# Changing a nanobody against a Dermabacter DUF2087 protein

Target, a DUF2087 domain-containing protein from Dermabacter: MTATAHARNTDPHTSHEAAATVKVTRNRLALLTFIKTSMPRQFTDKQLVAAYTKAQGRPGVPEQAESGIRTRRKELADANLLHNIGTVRNGRRPEQLWEVAA

Starting nanobody, numbered sequentially along the chain: QVQLQESGGGSVQPGGSLTLSCAASGYDFDFLPMGWFRQAPGKENEGVAAISGFVDWTTYADSVKGRFTISRDNAKDTVYLRMNSLKPEDTAIYYCASGRNFYRGFRDFEYWGQGTQVTVSS

Predicted starting complex, target first:
């Protein structure tokens, strides 16, 4: 009895999809490098967005919209390159606190 | 490769002030975390202050918080350590260093200057 869990295979088939994938991959790597060189050990998404936005447009720091920065951070966390280490209250709502995985 | 040269060391009375400078050469200065370390006679090297690339986050050893300030001027490829309220226990050789990671605190600094002597004596 084979239970077929069909993994979604989403390989890009067009030059637009290939180019978008390359850009996302570039932006994700650039974000990780930025985090390692330019952020404190522990940080929130608000801090990351603010810092990245001040630096973007320089070599190695490609421009990304706030939503893109947050999405790339989530992808890094999903890949276990960043760890959630709890929450912090710096206002009315708690914020997730992140650090680079060892 | 980054090359680092410290200046500004000297002798001062307790309570005095000094500013150390570290001239760096290399096109990647803006990206590099920079730091100051010190080694007192008979003691191990310790981190004093560090500053991140791009956006100038800073961290300090507890023993110097509130007295020392690290800063950088990317137009001059120079990092500074402004030292106020100096104490005899601040006497040490001070080293400028650069690294690849800021998130690890005072770890992973790879390139080092020759050092400059700071002496605080009554």
């Amino acid at each position: 009895m084979t239970a077929t869990a069909h993994a979604r295979n989403t390989d890009p088939h067009t030059s637009h999809e290939a180019a978008a994938t390359v850009k996302v991959t570039r932006n994700r790597l650039a974000l990780l490098t930025f985090i390692k060189t330019s952020m404190p050990r522990q940080f929130t998404d608000k801090q990351l967005v603010a810092a990245y936005t001040k630096a973007q447009g320089r070599p190695g720091v490609p421009e990304q919209a706030e939503s893109g920065i947050r999405t790339r951070r989530k992808e890094l966390a999903d890949a276990n390159l960043l760890h959630n280490i709890g929450t912090v209250r710096n206002g009315r709502r708690p914020e997730q606190l992140w650090e680079v995985a060892a | 490769q980054v090359q680092l040269q410290e200046s500004g060391g000297g002798s001062v009375q307790p309570g005095g002030s000094l500013t150390l400078s570290c001239a760096a050469s290399g096109y990647d200065f803006d990206f590099l975390p920079m730091g100051w370390f010190r080694q007192a006679p008979g003691k191990e090297n310790e981190g004093v202050a560090a500053i991140s690339g791009f956006v100038d986050w800073t961290t300090y050893a507890d023993s110097v918080k509130g007295r020392f300030t690290i800063s950088r001027d990317n137009a001059k490829d120079t990092v500074y350590l402004r030292m106020n309220s100096l104490k005899p226990e601040d006497t040490a050789i001070y080293y400028c260093a650069s690294g690849r990671n800021f998130y690890r605190g005072f770890r992973d600094f790879e390139y080092w200057g020759q050092g400059t002597q700071v002496t605080v004596s009554s």

All structures and effects described here are computed predictions, and none has been measured in the laboratory.

## Trial 1: Arg104Tyr

The template, meaning the best design so far, is at first the starting nanobody. Its Arg104, in CDR3, makes no lasting contact with the target. What does tyrosine do here?

Result: The change is predicted to be deleterious and is dropped. The variant cannot be placed reliably on the target, so contacts do not explain the loss.

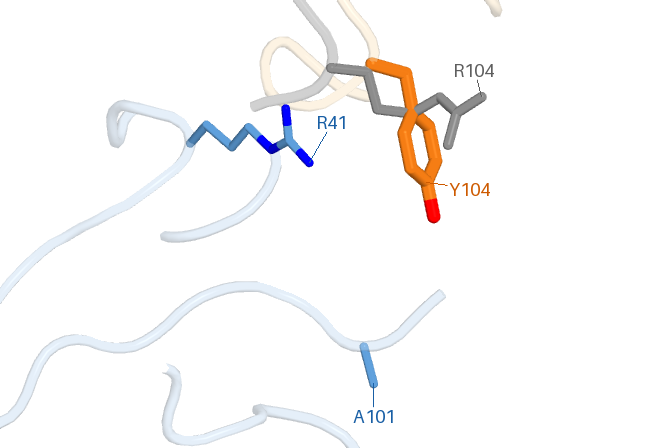
Arg104Tyr near target Arg41 and Ala101, with the old side chain gray, the new one orange and target residues blue. Here and below, any dashes link polar atoms that lie close in one sampled model; only those that persist from model to model count as bonds in the text.

## Trial 2: Asn101Asp

Asn101 in CDR3 grazes the target's Lys36. How does the acidic aspartate compare?

Result: The predicted effect is neutral, and asparagine stays. Aspartate brushes target Lys36 and Thr37, probably too lightly to profit from the lysine's opposite charge.

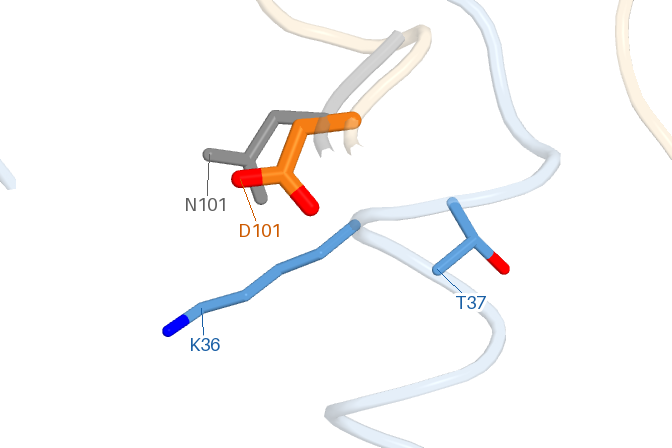
Asn101Asp beside target Lys36 and Thr37.

## Trial 3: Phe102Leu

Phe102 in CDR3 forms a backbone-to-backbone hydrogen bond with target Lys36 and rests on the loop residues Met39 and Pro40. What happens with leucine?

Result: Predicted binding is weaker, so phenylalanine remains. No dependable binding arrangement emerges. Leucine is hydrophobic too, but may cover this loop less well than a broad, nonpolar ring.

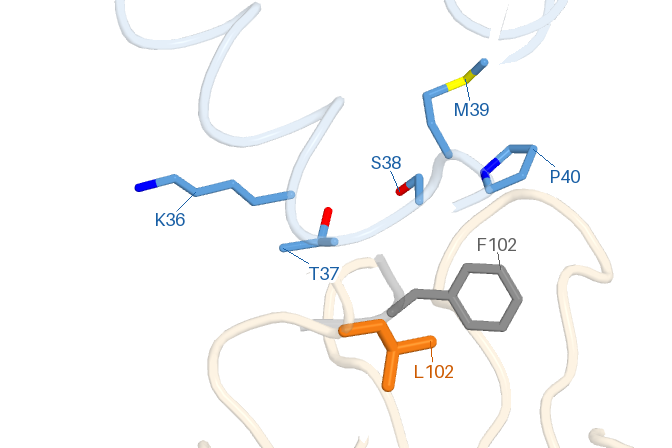
Phe102Leu with target Lys36 through Pro40.

## Trial 4: Ser52Gly

Ser52 in CDR2 lies against Ser38, at the end of a target helix. What follows from removing its side chain?

Result: The calculation strongly disfavors glycine, which is discarded. The variant's placement is uncertain. Glycine may both leave a gap and loosen CDR2.

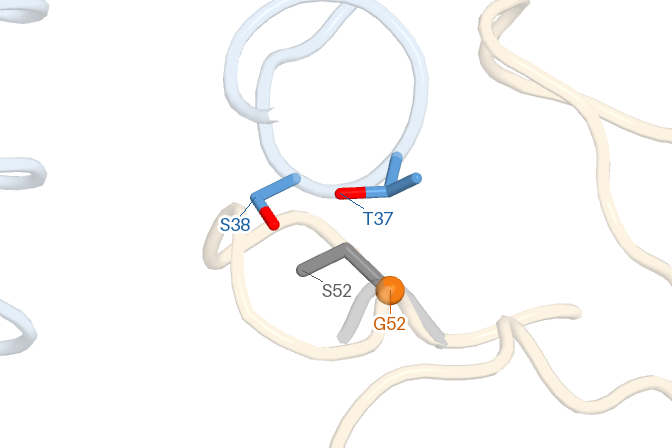
Ser52Gly near target Thr37 and Ser38, with the variant laid onto the template's pose.

## Trial 5: Trp57Pro

Trp57 in CDR2 leans on the target's Pro40. How does proline fare in its place?

Result: The predicted effect is strongly negative, and the template stands. No convincing complex is obtained. Proline removes the aromatic surface and constrains the backbone, and either could be responsible.

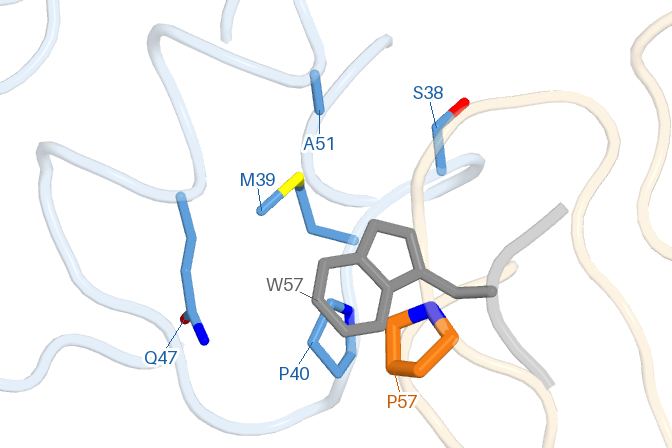
Trp57Pro near target Ser38, Met39, Pro40, Gln47 and Ala51, with the variant laid onto the template's pose.

## Trial 6: Tyr103Arg

Tyr103 in CDR3 hydrogen-bonds to target Lys36, backbone to backbone, and packs against that lysine and the strand residue Val100. What does arginine do here?

Result: Predicted binding is much weaker, and tyrosine is retained. The variant has no trustworthy pose. A flexible, charged chain is probably a poor substitute for a ring lying against valine and the hydrocarbon part of lysine.

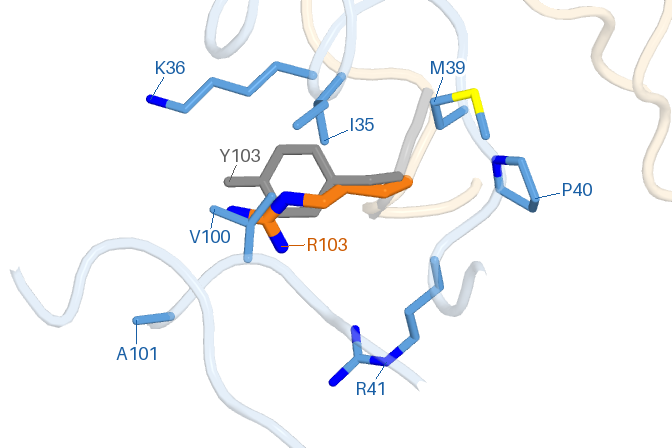
Tyr103Arg among target Ile35, Lys36, Met39, Pro40, Arg41, Val100 and Ala101.

## Trial 7: Gly99Ala

Gly99 in CDR3 has no persistent contact with the target. What is the effect of adding a methyl group?

Result: The change is predicted to be neutral and is not adopted. Alanine also stays clear of the target, and the loop apparently has room for it.

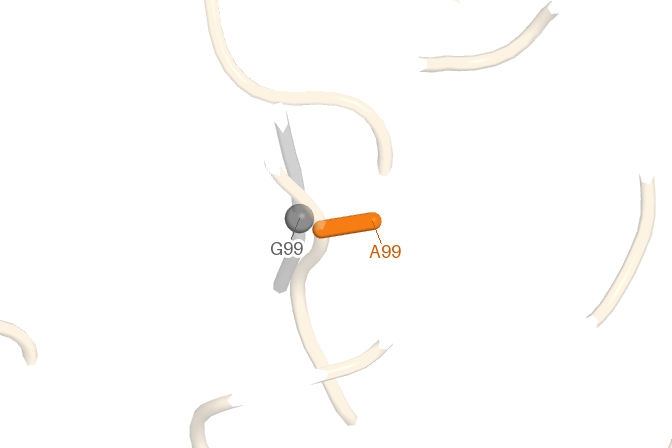
Gly99Ala, with no target residue close enough to be drawn.

## Trial 8: Phe54Tyr

Phe54 in CDR2 nestles against the target's helical Phe34 and Ala55 and its loop residues Arg58 and Val61. What happens when the ring gains a hydroxyl?

Result: The change is predicted to be beneficial and enters the template. Tyrosine preserves the packing, hydrogen-bonds to the backbone of target Pro59 and gains a backbone-mediated hydrogen bond with Arg58. The gain probably comes from adding polar partners without giving up the ring.

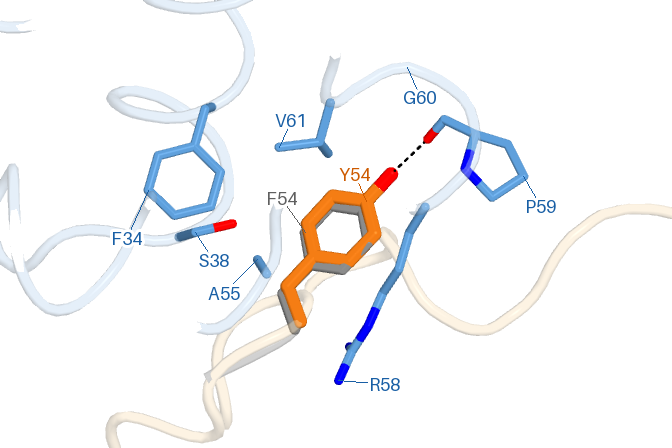
Phe54Tyr with target Phe34, Ser38, Ala55 and Arg58 through Val61.

## Trial 9: Trp57Phe

The template's Trp57, in CDR2, still rests on target Pro40. How does a smaller aromatic ring compare?

Result: The calculation favors phenylalanine, which is carried forward. It touches target Met39 and Ala51 as well as Pro40. The compact ring seems to settle better between loop and helix, while offering a flat face that proline lacks.

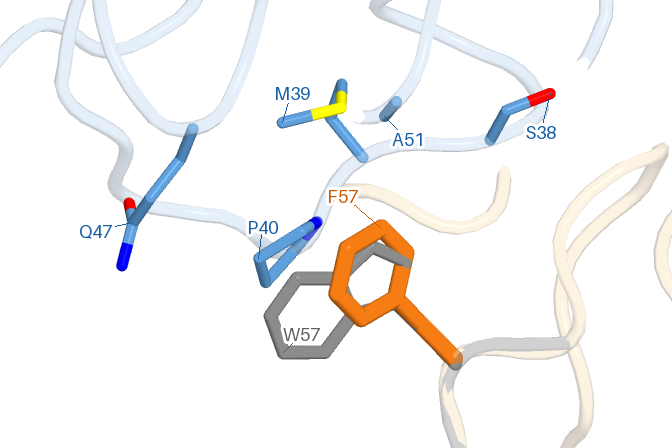
Trp57Phe beside target Ser38, Met39, Pro40, Gln47 and Ala51.

## Trial 10: Phe102His

Phe102 in CDR3 now packs against target Thr37, Met39 and Pro40, with its backbone bonded to that of Lys36. What does histidine do here?

Result: The predicted effect is strongly negative, so phenylalanine stays. The variant finds no reliable position on the target. Taken with leucine, this suggests that the site needs a side chain that is both aromatic and nonpolar.

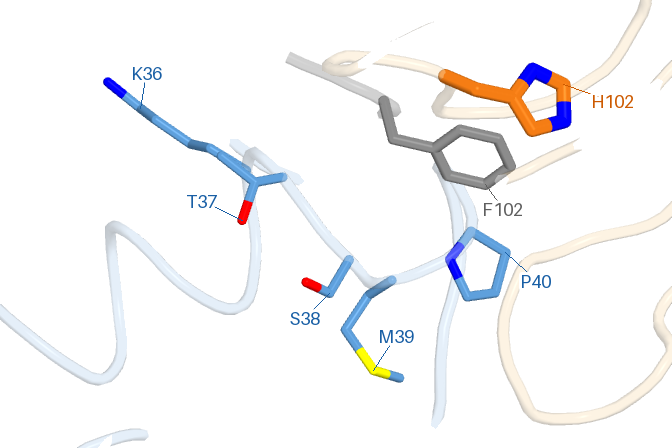
Phe102His with target Lys36 through Pro40.

## Trial 11: Gly53Arg

Gly53 in CDR2 uses its backbone to hydrogen-bond with the backbone of target Thr37 and with Ser38. What follows from giving it an arginine side chain?

Result: Predicted binding is stronger, and Arg53 joins the template. The hydrogen bonds persist and arginine packs against Thr37, though the binder's Tyr54 loses touch with target Phe34. The slender base of the side chain may fit usefully where glycine offers nothing.

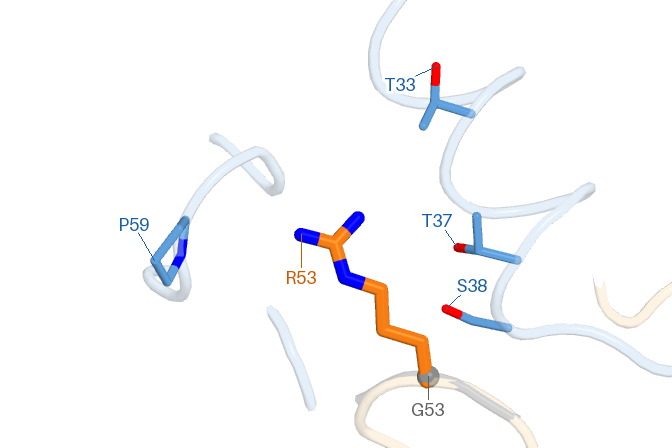
Gly53Arg near target Thr33, Thr37, Ser38 and Pro59.

## Trial 12: Arg53Ala

Arg53 in CDR2 lies against target Thr37 and makes backbone hydrogen bonds to Thr37 and Ser38. What happens when it is trimmed to alanine?

Result: The predicted effect is neutral, and arginine is kept. Alanine makes the same contacts. Elsewhere, the binder's Phe31 meets target Pro59, and its Tyr54 regains packing with Phe34 and the backbone-mediated bond with Arg58. In this template, arginine's length and charge seem dispensable.

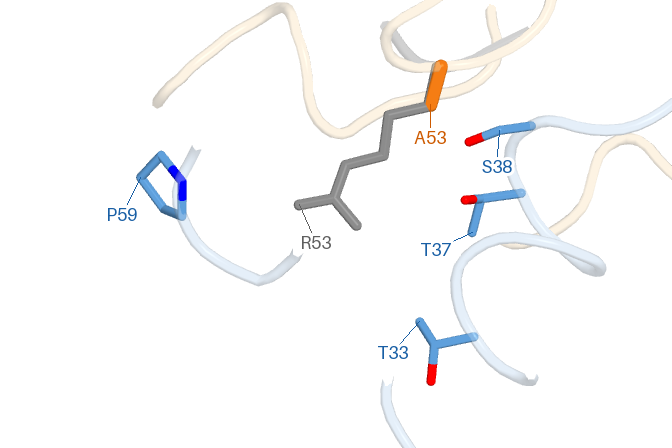
Arg53Ala near target Thr33, Thr37, Ser38 and Pro59.

## Trial 13: Val55Ile

Val55 in CDR2 sits against the target's helical Ser38 and Ala51. How does the slightly larger isoleucine fare?

Result: Predicted binding is essentially unchanged, so valine remains. Isoleucine keeps the contact with target Ala51 and reaches Phe34, Lys54 and Ala55, but leaves Ser38. The exchange apparently evens out.

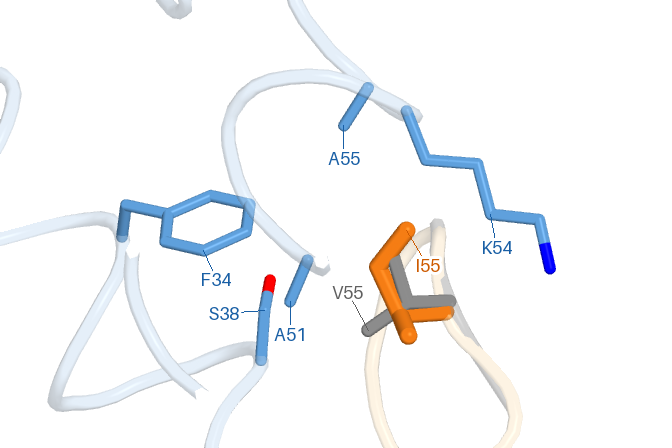
Val55Ile among target Phe34, Ser38, Ala51, Lys54 and Ala55.

## Trial 14: Tyr103Asp

Tyr103 in CDR3 lies on target Lys36 and Val100, its backbone bonded to the lysine's. What does a negative charge do here?

Result: The change is predicted to be strongly deleterious and is rejected. Aspartate retains the same partners, and the binder's Phe31 gains contact with target Pro59, so the contacts alone do not explain the loss. A short, charged group probably cannot replace the ring's nonpolar surface, even beside a lysine.

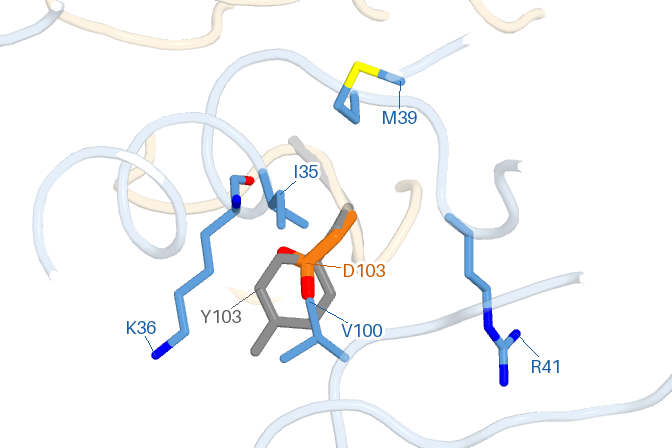
Tyr103Asp with target Ile35, Lys36, Met39, Arg41 and Val100.

## Trial 15: Pro33Ala

Pro33 in CDR1 presses against the target's Thr37. What is the effect of alanine?

Result: The predicted effect is positive, and Ala33 passes into the template. Alanine itself makes no steady contact, but the binder's Phe31 now packs on target Pro59 and its Asn101 on Lys36. The binder's Arg53 gives up its backbone bonds to Thr37 and Ser38 and gains a side-chain hydrogen bond to Thr37. Removing proline may let the surrounding loops seat themselves better.

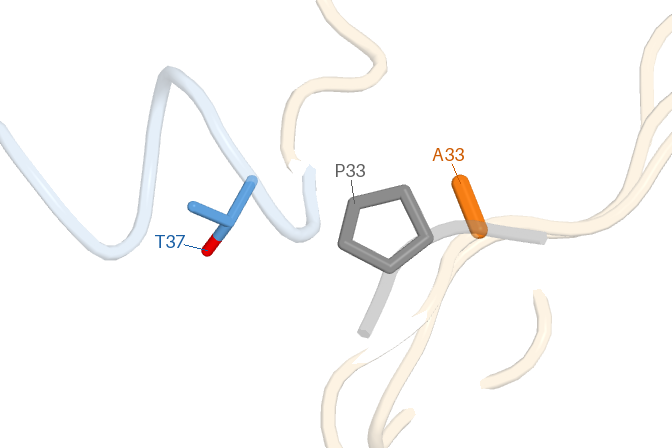
Pro33Ala near target Thr37.

## Trial 16: Tyr103Arg

In the updated template, Tyr103 of CDR3 keeps its packing on target Lys36 and Val100 and its backbone bond to Lys36. How does arginine fare in this setting?

Result: It is strongly disfavored by the calculation, and tyrosine stays. Arginine touches both target residues but loses the backbone bond. In CDR2, Ser52 loses its hydrogen bond to the backbone of target Ser38, and Val55 parts from target Ser38 and Lys54. The tyrosine ring may therefore help position the whole binder.

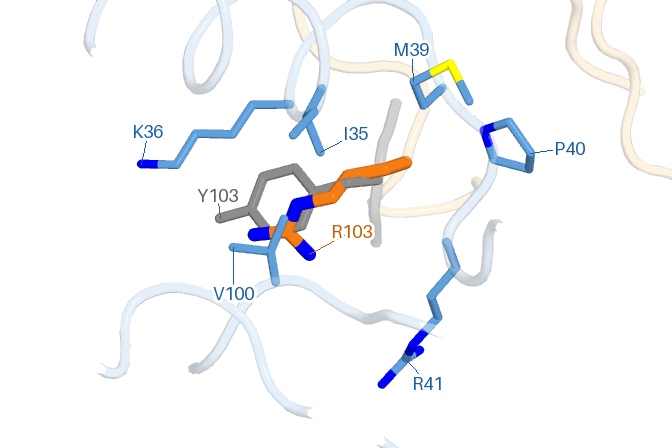
Tyr103Arg among target Ile35, Lys36, Met39, Pro40, Arg41 and Val100.

## Trial 17: Arg53Thr

Arg53 in CDR2 now hydrogen-bonds through its side chain to target Thr37 and Ser38 and packs against Thr37. What happens with threonine?

Result: Predicted binding is much weaker, so arginine is retained. Threonine touches both residues and bonds to Ser38 through its backbone, but the side-chain bonds disappear. The binder's Asn101 leaves target Lys36, while its Tyr54 regains Phe34. Since alanine is tolerated in an earlier template, shortness alone may not be the cause: threonine's branching could fit poorly, or arginine's bonds could matter more alongside Ala33.

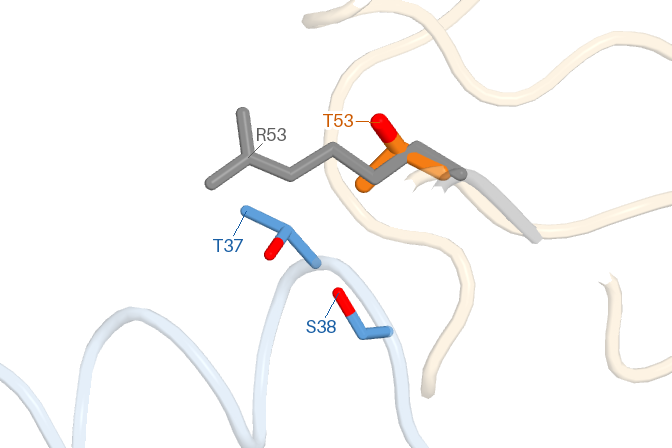
Arg53Thr beside target Thr37 and Ser38.

## Trial 18: Arg100Tyr

The binder's Arg100, in CDR3, only skims target Thr37. What does tyrosine do here?

Result: The predicted effect is negative, and the change is dropped. Tyrosine merely brushes target Lys36 and Thr37, and the binder's Asn101 stops packing on Lys36. The ring may disturb its neighbor without gaining a useful contact of its own.

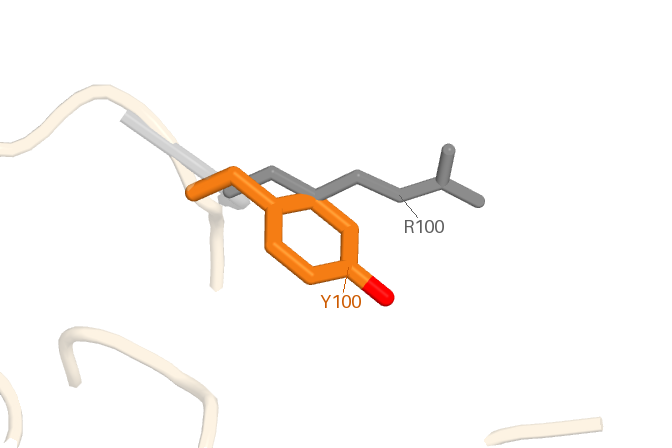
Arg100Tyr, with no target residue close enough to be drawn.

## The best design

The best design carries Pro33Ala/Gly53Arg/Phe54Tyr/Trp57Phe. Its predicted binding is much stronger than that of the starting nanobody, and its interface is modelled with confidence.

Final sequence: QVQLQESGGGSVQPGGSLTLSCAASGYDFDFLAMGWFRQAPGKENEGVAAISRYVDFTTYADSVKGRFTISRDNAKDTVYLRMNSLKPEDTAIYYCASGRNFYRGFRDFEYWGQGTQVTVSS

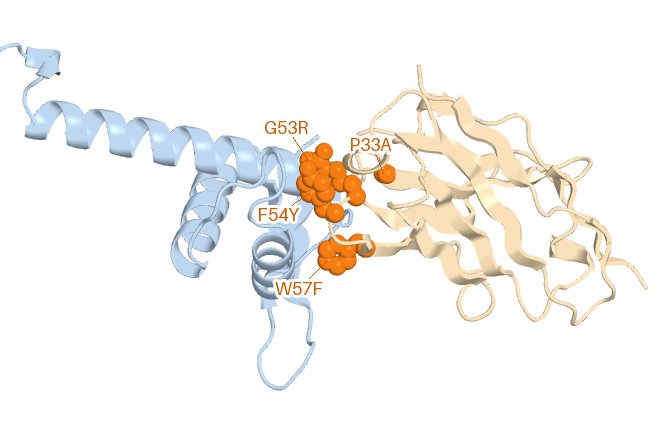
The final complex, with the target pale blue, the binder pale orange and the side chains that differ from the start as orange spheres.

## What does this target want from a binder?

The predictions favor a binder that grips the helix end and loop from target Lys36 to Pro40 with CDR2 and CDR3. In CDR3, they favor Phe102 over target Met39 and Pro40, and Tyr103 over target Lys36 and Val100, both bonded through their backbones to Lys36.

In CDR2, the calculations favor a small polar Ser52 at target Ser38, and Arg53 hydrogen-bonding to Thr37 and Ser38, although alanine does as well at 53 while Pro33 is present. Position 54 does best with tyrosine, whose ring packs on target Ala55, Arg58 and Val61 while its hydroxyl reaches the Pro59 backbone. Position 55 accepts valine or isoleucine against target Ala51, and position 57 prefers the compact ring of phenylalanine. In CDR1, alanine is favored over proline at 33, with Phe31 resting on target Pro59.

The predictions argue against glycine at binder position 52, threonine at 53, proline at 57, leucine or histidine at 102, and either charge at 103. They also disfavor tyrosine in place of the binder's Arg100 or Arg104, even though those arginines have little or no contact with the target.